Side-chain replacements in a minibinder for threonylcarbamoyl-AMP synthase

The target is threonylcarbamoyl-AMP synthase from Pseudomonadota.

Target sequence: MTSTFRLHRAVRLIRQGGVVALPTEAVWGLSCDPLNPRAVARLLAIKQRPVHKGLILVAADIAQLAPFARIEDPVCAVARATWPGPHTWLLPAREALPDWLSGGRDRVACRVTSHPLLAALCRTVGSALVSTSANRTGLPPARSALQVRRRCPGTDLLLHGRSGGLQRPTPIRDARSGEVLRAG

Starting binder sequence: MSEEEIWEEIKTPLQITITRLEALKIRNKEDEKKAKEIQRTIKALLKILRAVRRILREIRRRAQ

Here is the predicted structure of the unmutated complex.
């Protein structure tokens, strides 16, 4: 059961550089402040994920993506048409976006989520968050709180709730080229 | 500390600062102008950093 008390505890932890696990559209995910280098380093260490792969940003609304992505660029219209929803898009990154988000590229993976708990977390924090599957790289993502505890030790809080019921992680497409990076 | 690690230590705070400035909701027009000026300055610093790194790599390559 996710109470307002537990939601606000998760928010405080994120603001302090913590890593929070919660169910998302398909699987459990790990979230943290995208602009806290310690939090990101801890999240990457949990996943054993190389920084050059970049990280997905999830938001409650498109405005939360504005500091990270050039959402005013006309190429973003195709992504906006799918949101809120389980669709991740590579959008043009802001020029100075930290490399751990873009992977050193000129694009950043973004999603405006329709998942109620994830959206509430982003809305209450007041910012887009890193959102990545709760797994070590190359291994299956966690689909339960128990699996998170076993597979992702180092997570500061598990924010319990219901998953969105999708079988596979969200698809990823490039907004400019239309290239499918992950079919879903 | 490797040279690449030193460059990342310089670059990262500048990137974080610009991104946080872009996230600020500024009501005062004078402060908005100042914030944009700061952003322009930091972007120029990042451009200089990239140029210095590129030139150093080219000098090293030619020395081989």
């Amino acid at each position: 059961m996710t109470s307002t008390f537990r939601l606000h505890r998760a928010v405080r932890l994120i603001r302090q550089g913590g890593v929070v696990a919660l169910p998302t559209e398909a699987v459990w995910g790990l979230s943290c402040d995208p602009l806290n280098p310690r939090a990101v380093a801890r999240l990457l260490a949990i996943k054993q994920r190389p920084v050059h792969k970049g990280l997905i940003l999830v938001a409650a609304d498109i405005a939360q993506l504005a500091p990270f992505a050039r959402i005013e660029d006309p190429v973003c219209a195709v992504a906006r048409a799918t949101w809120p929803g389980p669709h991740t898009w590579l959008l043009p990154a802001r020029e100075a976006l930290p490399d751990w988000l873009s992977g050193g590229r000129d694009r950043v993976a973004c999603r405006v989520t329709s998942h109620p708990l994830l959206a509430a977390l982003c809305r209450t924090v007041g910012s887009a968050l890193v959102s990545t599957s709760a797994n070590r790289t190359g291994l299956p993502p966690a689909r339960s709180a128990l699996q998170v505890r076993r597979r992702c030790p180092g997570t500061d809080l598990l924010l319990h709730g219901r998953s969105g019921g999708l079988q596979r992680p969200t698809p990823i497409r490039d907004a400019r080229s239309g290239e499918v990076l992950r079919a879903g | 500390m490797s040279e690449e690690e030193i460059w990342e230590e310089i670059k990262t705070p500048l990137q974080i600062t610009i991104t946080r400035l872009e996230a600020l909701k500024i009501r005062n027009k004078e402060d908005e102008k100042k914030a944009k000026e700061i952003q322009r300055t930091i972007k120029a610093l990042l451009k200089i950093l990239r140029a210095v790194r590129r030139i150093l790599r080219e000098i090293r390559r030619r020395a081989q």

All structures and effects on binding described here are predicted by computation, and none has been measured.

Trial 1. Replacing lysine 33 with valine in the binder's second helix leaves predicted binding essentially unchanged. Neither side chain makes a lasting contact with the target, so the loss of the long, charged lysine probably costs the interface nothing. The starting design remains the baseline, the best design so far and the one on which the next replacement is made.

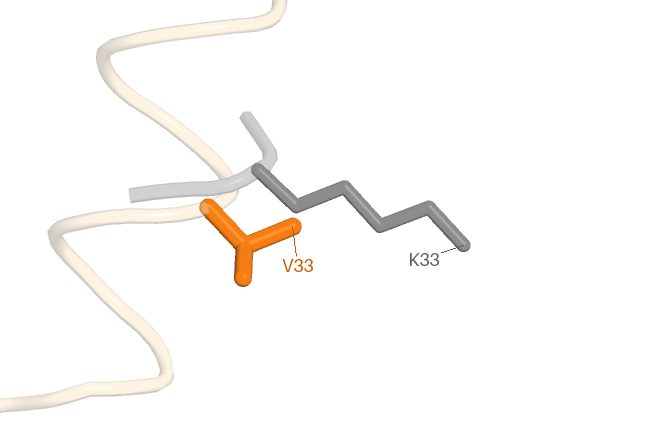
Lysine 33 to valine, with the old side chain in gray and the new one in orange; target residues, blue in the close-ups, are too distant to appear here. Each close-up shows one of several predicted models, with close polar atoms joined by dashes; some don't hold up in repeat predictions, and the text doesn't count them.

Trial 2. The replacement of threonine 19 with alanine, in the binder's first helix, is computed to be unfavorable. Thr19 rests against the target's Leu35, Pro67 and Phe68, whereas the alanine variant cannot be placed reliably on the target. Alanine lacks both the hydroxyl and the methyl branch of threonine, and it may be too small to fill this nonpolar patch. The baseline keeps Thr19.

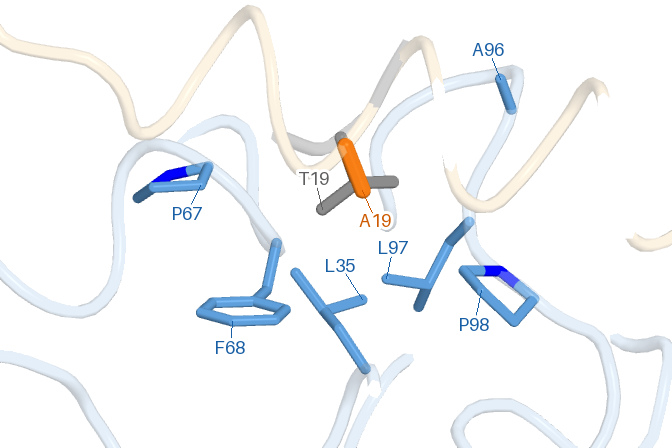
Threonine 19 to alanine, shown with the target's Leu35, Pro67 and Phe68.

Trial 3. Predicted binding is improved when isoleucine 18 in the binder's first helix is changed to valine. Both residues lie against the target's Ala96, and both are branched and nonpolar, with valine shorter by one carbon. Because the partner stays the same, the contacts do not explain the gain. Val18 enters the baseline.

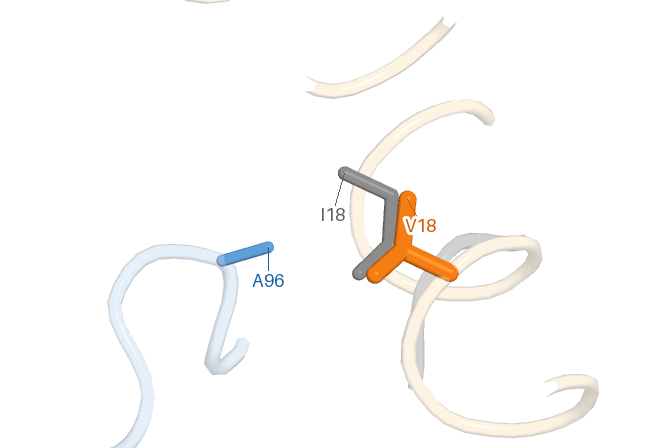
Isoleucine 18 to valine, beside the target's Ala96.

Trial 4. Changing glutamine 15 to valine in the binder's first helix is computed to be strongly unfavorable. Gln15 lies along the target loop containing Ala96 and Pro98, and in the starting design it also forms a hydrogen bond to the backbone of Leu97. The variant has no dependable binding position. Valine is shorter, branches close to the helix and has no polar group, so it probably cannot follow the loop as glutamine does. Gln15 is retained.

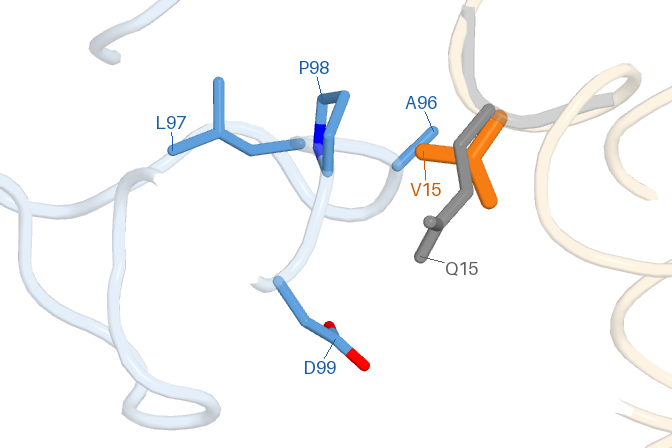
Glutamine 15 to valine, with the variant laid onto the earlier design's pose near target residues Ala96, Leu97, Pro98 and Asp99.

Trial 5. With the binder's isoleucine 16 changed to alanine, predicted binding is greatly reduced. From the first helix, Ile16 reaches the rings of the target's Pro37 and Trp100, surfaces well suited to a hydrocarbon side chain. With alanine, the arrangement of the complex becomes uncertain. A single methyl group probably covers too little of this surface to hold the helix in place. The baseline keeps Ile16.

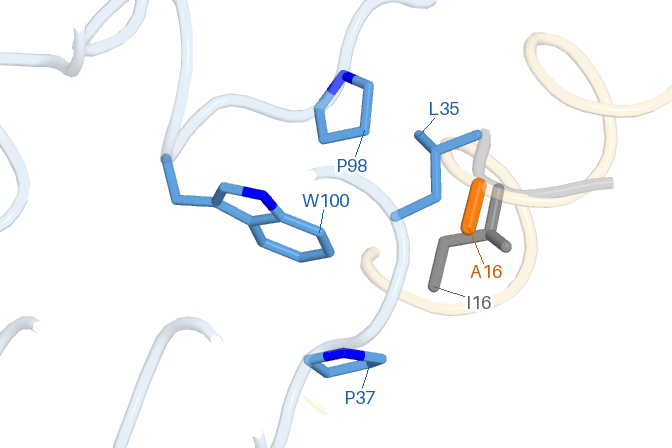
Isoleucine 16 to alanine, among the target's Leu35, Pro37, Pro98 and Trp100.

Trial 6. Alanine 23 to glycine, farther along the binder's first helix, makes no clear difference to predicted binding. The methyl group of Ala23 sits against the target's Pro67, which glycine only grazes. This small contact appears to contribute little, and even glycine's weak preference for helices brings no evident penalty. With nothing gained, Ala23 stays.

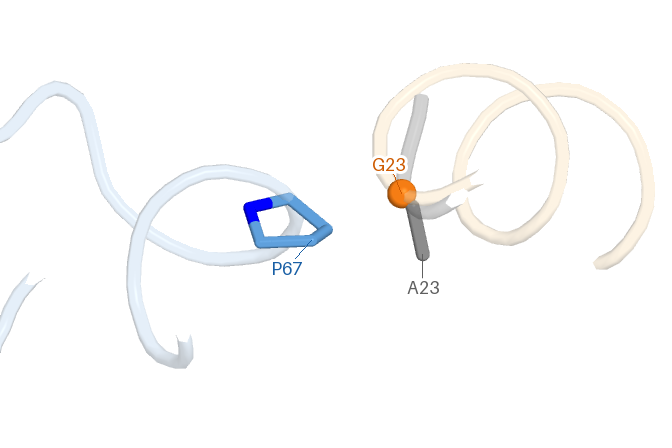
Alanine 23 to glycine, next to the target's Pro67.

Trial 7. The replacement of threonine 12 with alanine in the binder's first helix is computed to be favorable. Thr12 leans on the target's Trp100, and Ala12 preserves that contact. The gain may come from within the binder, since threonine branches at its beta carbon and fits a helix less comfortably than alanine does. Removing the branch could also let the helix settle more easily against the tryptophan ring. Ala12 joins Val18 in the baseline.

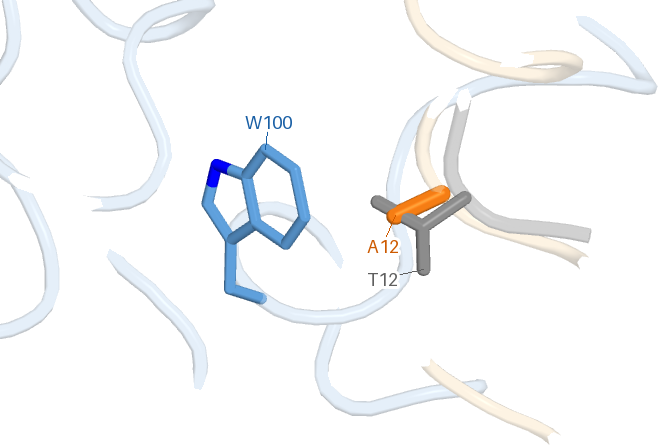
Threonine 12 to alanine, against the target's Trp100.

Trial 8. Predicted binding is sharply reduced by changing arginine 20 to glutamate in the binder's first helix. Arg20 forms a salt bridge with the target's Asp33, donates a hydrogen bond to the backbone of Leu35 and also lies against that leucine. No trustworthy complex emerges for the variant. Glutamate is shorter, cannot donate the hydrogen bond and would bring a negative charge toward Asp33. Repulsion is a plausible cause, although this trial cannot separate it from the loss of arginine's contacts. Arg20 is kept.

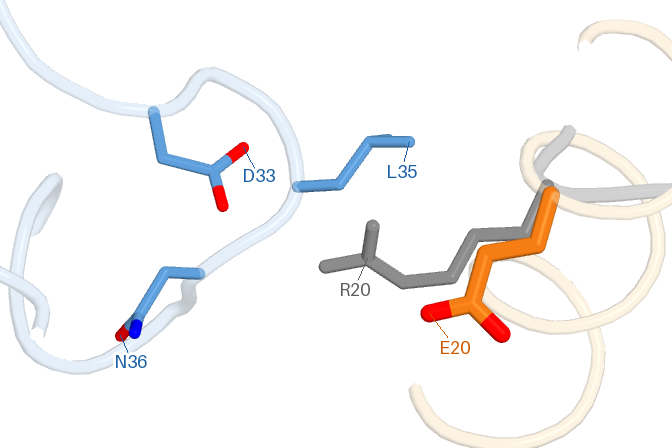
Arginine 20 to glutamate, with the variant laid onto the earlier design's pose near the target's Asp33, Leu35 and Asn36.

Trial 9. Changing arginine 40 to lysine in the binder's second helix is computed to be about neutral. Neither residue engages the target consistently, and the positive charge is conserved. Little effect is expected from so mild a replacement away from the interface, and the baseline stands.

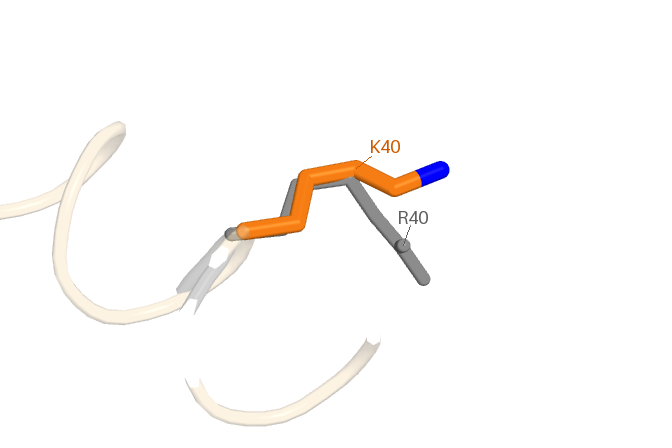
Arginine 40 to lysine, with no target residue near enough to be drawn.

Trial 10. Threonine 19 to alanine, now made in a binder carrying Ala12 and Val18, is computed to be strongly unfavorable. As in trial 2, the threonine touches the target's Leu35, Pro67 and Phe68, and without it the binder's position is in doubt. The gains at positions 12 and 18 do not compensate, which strengthens the inference that this patch needs more than a methyl group. Thr19 stays.

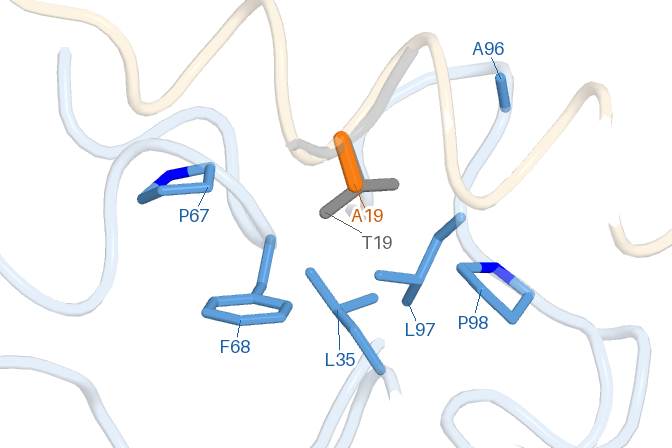
Threonine 19 to alanine in the updated binder, facing the target's Leu35, Pro67 and Phe68.

Trial 11. When glutamate 8 in the binder's first helix becomes lysine, predicted binding is about the same. Glu8 lies close to the target's Asp99, placing two negative charges together. Lysine removes that pairing but forms no persistent contact of its own. The repulsion is probably weak, as it often is between flexible side chains exposed to water. The replacement is not carried forward.

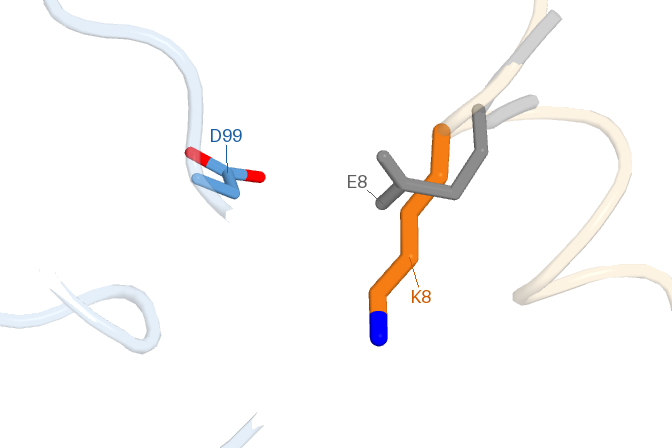
Glutamate 8 to lysine, near the target's Asp99.

Trial 12. Lysine 43 to leucine, in the binder's second helix, leaves predicted binding effectively unchanged. Lys43 rests against the target's Glu95 without forming a salt bridge, and leucine makes the same kind of contact. The hydrocarbon portion of either side chain seems sufficient here, with little owed to the positive charge. The baseline keeps Lys43.

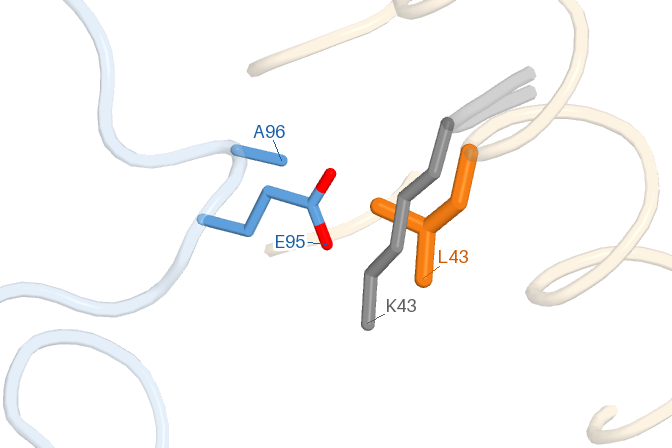
Lysine 43 to leucine, alongside the target's Glu95 and Ala96.

Trial 13. Replacing the binder's threonine 19 with methionine greatly reduces predicted binding. Threonine's contacts with the target's Leu35, Pro67 and Phe68 again give way to an uncertain complex, even though methionine is nonpolar and often suits such neighbors. Together with the alanine results, this suggests a closely fitted site that alanine underfills and methionine crowds. Both replacements also remove the hydroxyl group, so a role for it cannot be excluded. Thr19 is retained.

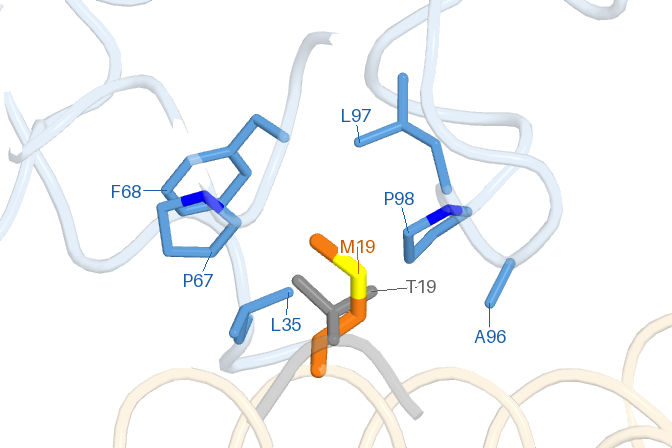
Threonine 19 to methionine, shown with the target's Leu35, Pro67 and Phe68.

Trial 14. Proline 13 to asparagine, in the binder's first helix, is computed to be favorable. Neither residue has a sustained contact with the target, so the effect is probably indirect. Proline lacks the backbone NH needed for helical hydrogen bonding, and replacing it may relax the helix between positions 12 and 16, which both touch the target's Trp100. The salt bridge from the binder's Arg20 to the target's Asp33 disappears, so that pairing is apparently dispensable. Asn13 enters the baseline.

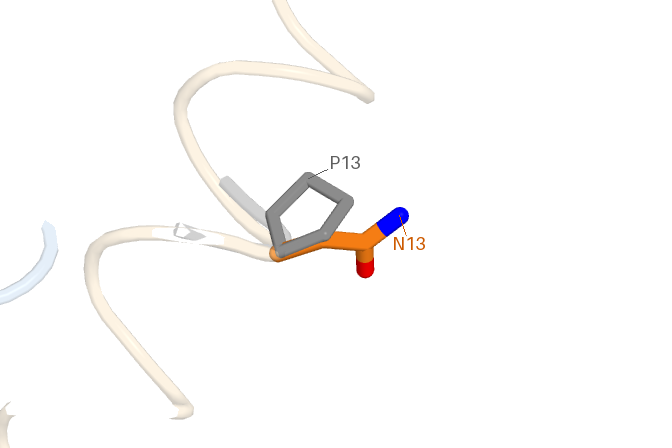
Proline 13 to asparagine, with no target residue close enough to be shown.

Trial 15. Predicted binding is practically unchanged when the binder's alanine 12 is replaced with asparagine. The new side chain lies on the target's Trp100, as alanine does. Since a larger, polar residue is tolerated, small size and nonpolar character are unlikely to be the whole explanation for trial 7. Alanine and asparagine both lack threonine's beta branch, which may be the more relevant feature. Ala12 remains in the baseline.

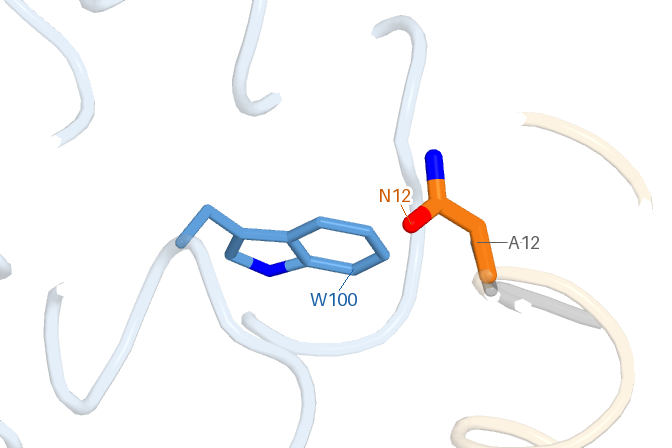
Alanine 12 to asparagine, against the target's Trp100.

Trial 16. Changing the binder's isoleucine 16 to valine has no appreciable effect on predicted binding. Valine keeps the contact with the target's Trp100 but no longer reaches Pro37. Set beside the large penalty for alanine in trial 5, this suggests that a branched nonpolar group against the tryptophan matters more than the extra reach to the proline. The baseline keeps Ile16.

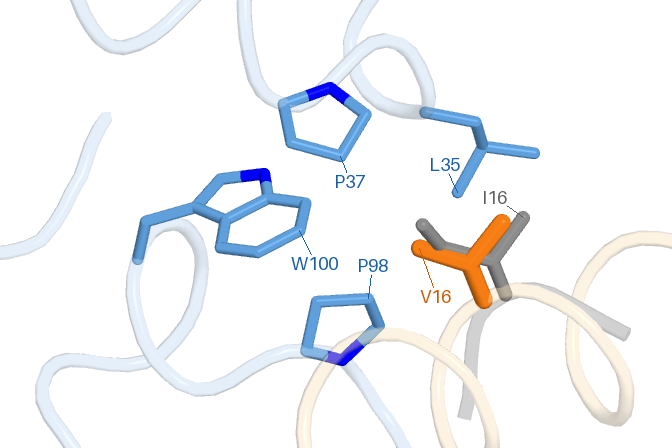
Isoleucine 16 to valine, among the target's Leu35, Pro37, Pro98 and Trp100.

Trial 17. With the binder's valine 18 changed back to isoleucine, predicted binding is greatly improved. The residue still lies against the target's Ala96, but contacts shift around it. The binder's Gln15 trades its packing against the target's Leu97 for a hydrogen bond to that residue's backbone, while Glu22 and Ile26 come to rest on the target's Arg94 and Ala66, respectively. The binder's Arg20 loses its hydrogen bond to the backbone of the target's Leu35. The result runs opposite to trial 3, but the binder has since acquired Ala12 and Asn13. One or both may seat the helix differently, so that the longer side chain now fits better. Ile18 is adopted.

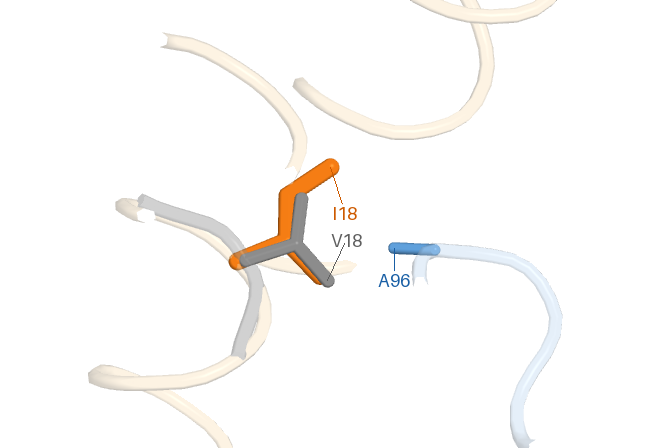
Valine 18 to isoleucine, beside the target's Ala96.

The design from trial 17 is the best overall, with a confidently modelled interface and much better predicted binding than the starting design. It differs from the start only by threonine 12 to alanine and proline 13 to asparagine, since position 18 has returned to its original residue.

Final binder sequence: MSEEEIWEEIKANLQITITRLEALKIRNKEDEKKAKEIQRTIKALLKILRAVRRILREIRRRAQ

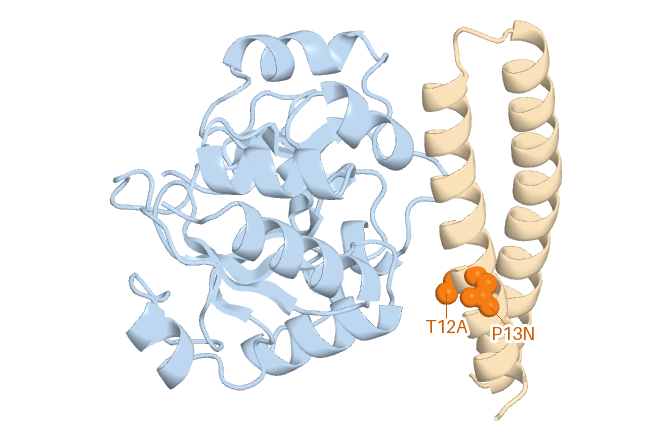
The whole final complex, with the target in pale blue, the binder in pale orange and the side chains that differ from the start as orange spheres.

For this target, the predictions favor an interface carried by binder positions 15, 16, 19 and 20 in the first helix. Position 15 suits glutamine, which follows the target's Ala96 and Pro98 and, in the final model, forms hydrogen bonds to Asp99 and the backbone of Leu97. Position 16 suits a branched nonpolar residue, isoleucine or valine, against the target's Trp100. Position 19 favors the compact threonine against the target's Leu35, Pro67 and Phe68. Position 20 favors arginine over glutamate, although only its packing against the target's Leu35 persists to the end.

Around this core, the predictions favor alanine or asparagine at binder position 12, asparagine over proline at 13 and, with Ala12 and Asn13 in place, isoleucine at 18. The final model also has salt bridges from the binder's Lys11 and Arg50 to the target's Asp99 and Glu95, respectively, and contacts from the binder's Leu46, Leu49 and Arg53 to the target's Glu95 and Ala96, but no trial tests their importance. The replacements tried at binder positions 8, 23, 33, 40 and 43 make little predicted difference. The residues to avoid, according to the predictions, are valine at 15, alanine at 16, alanine or methionine at 19, and the negatively charged glutamate at 20.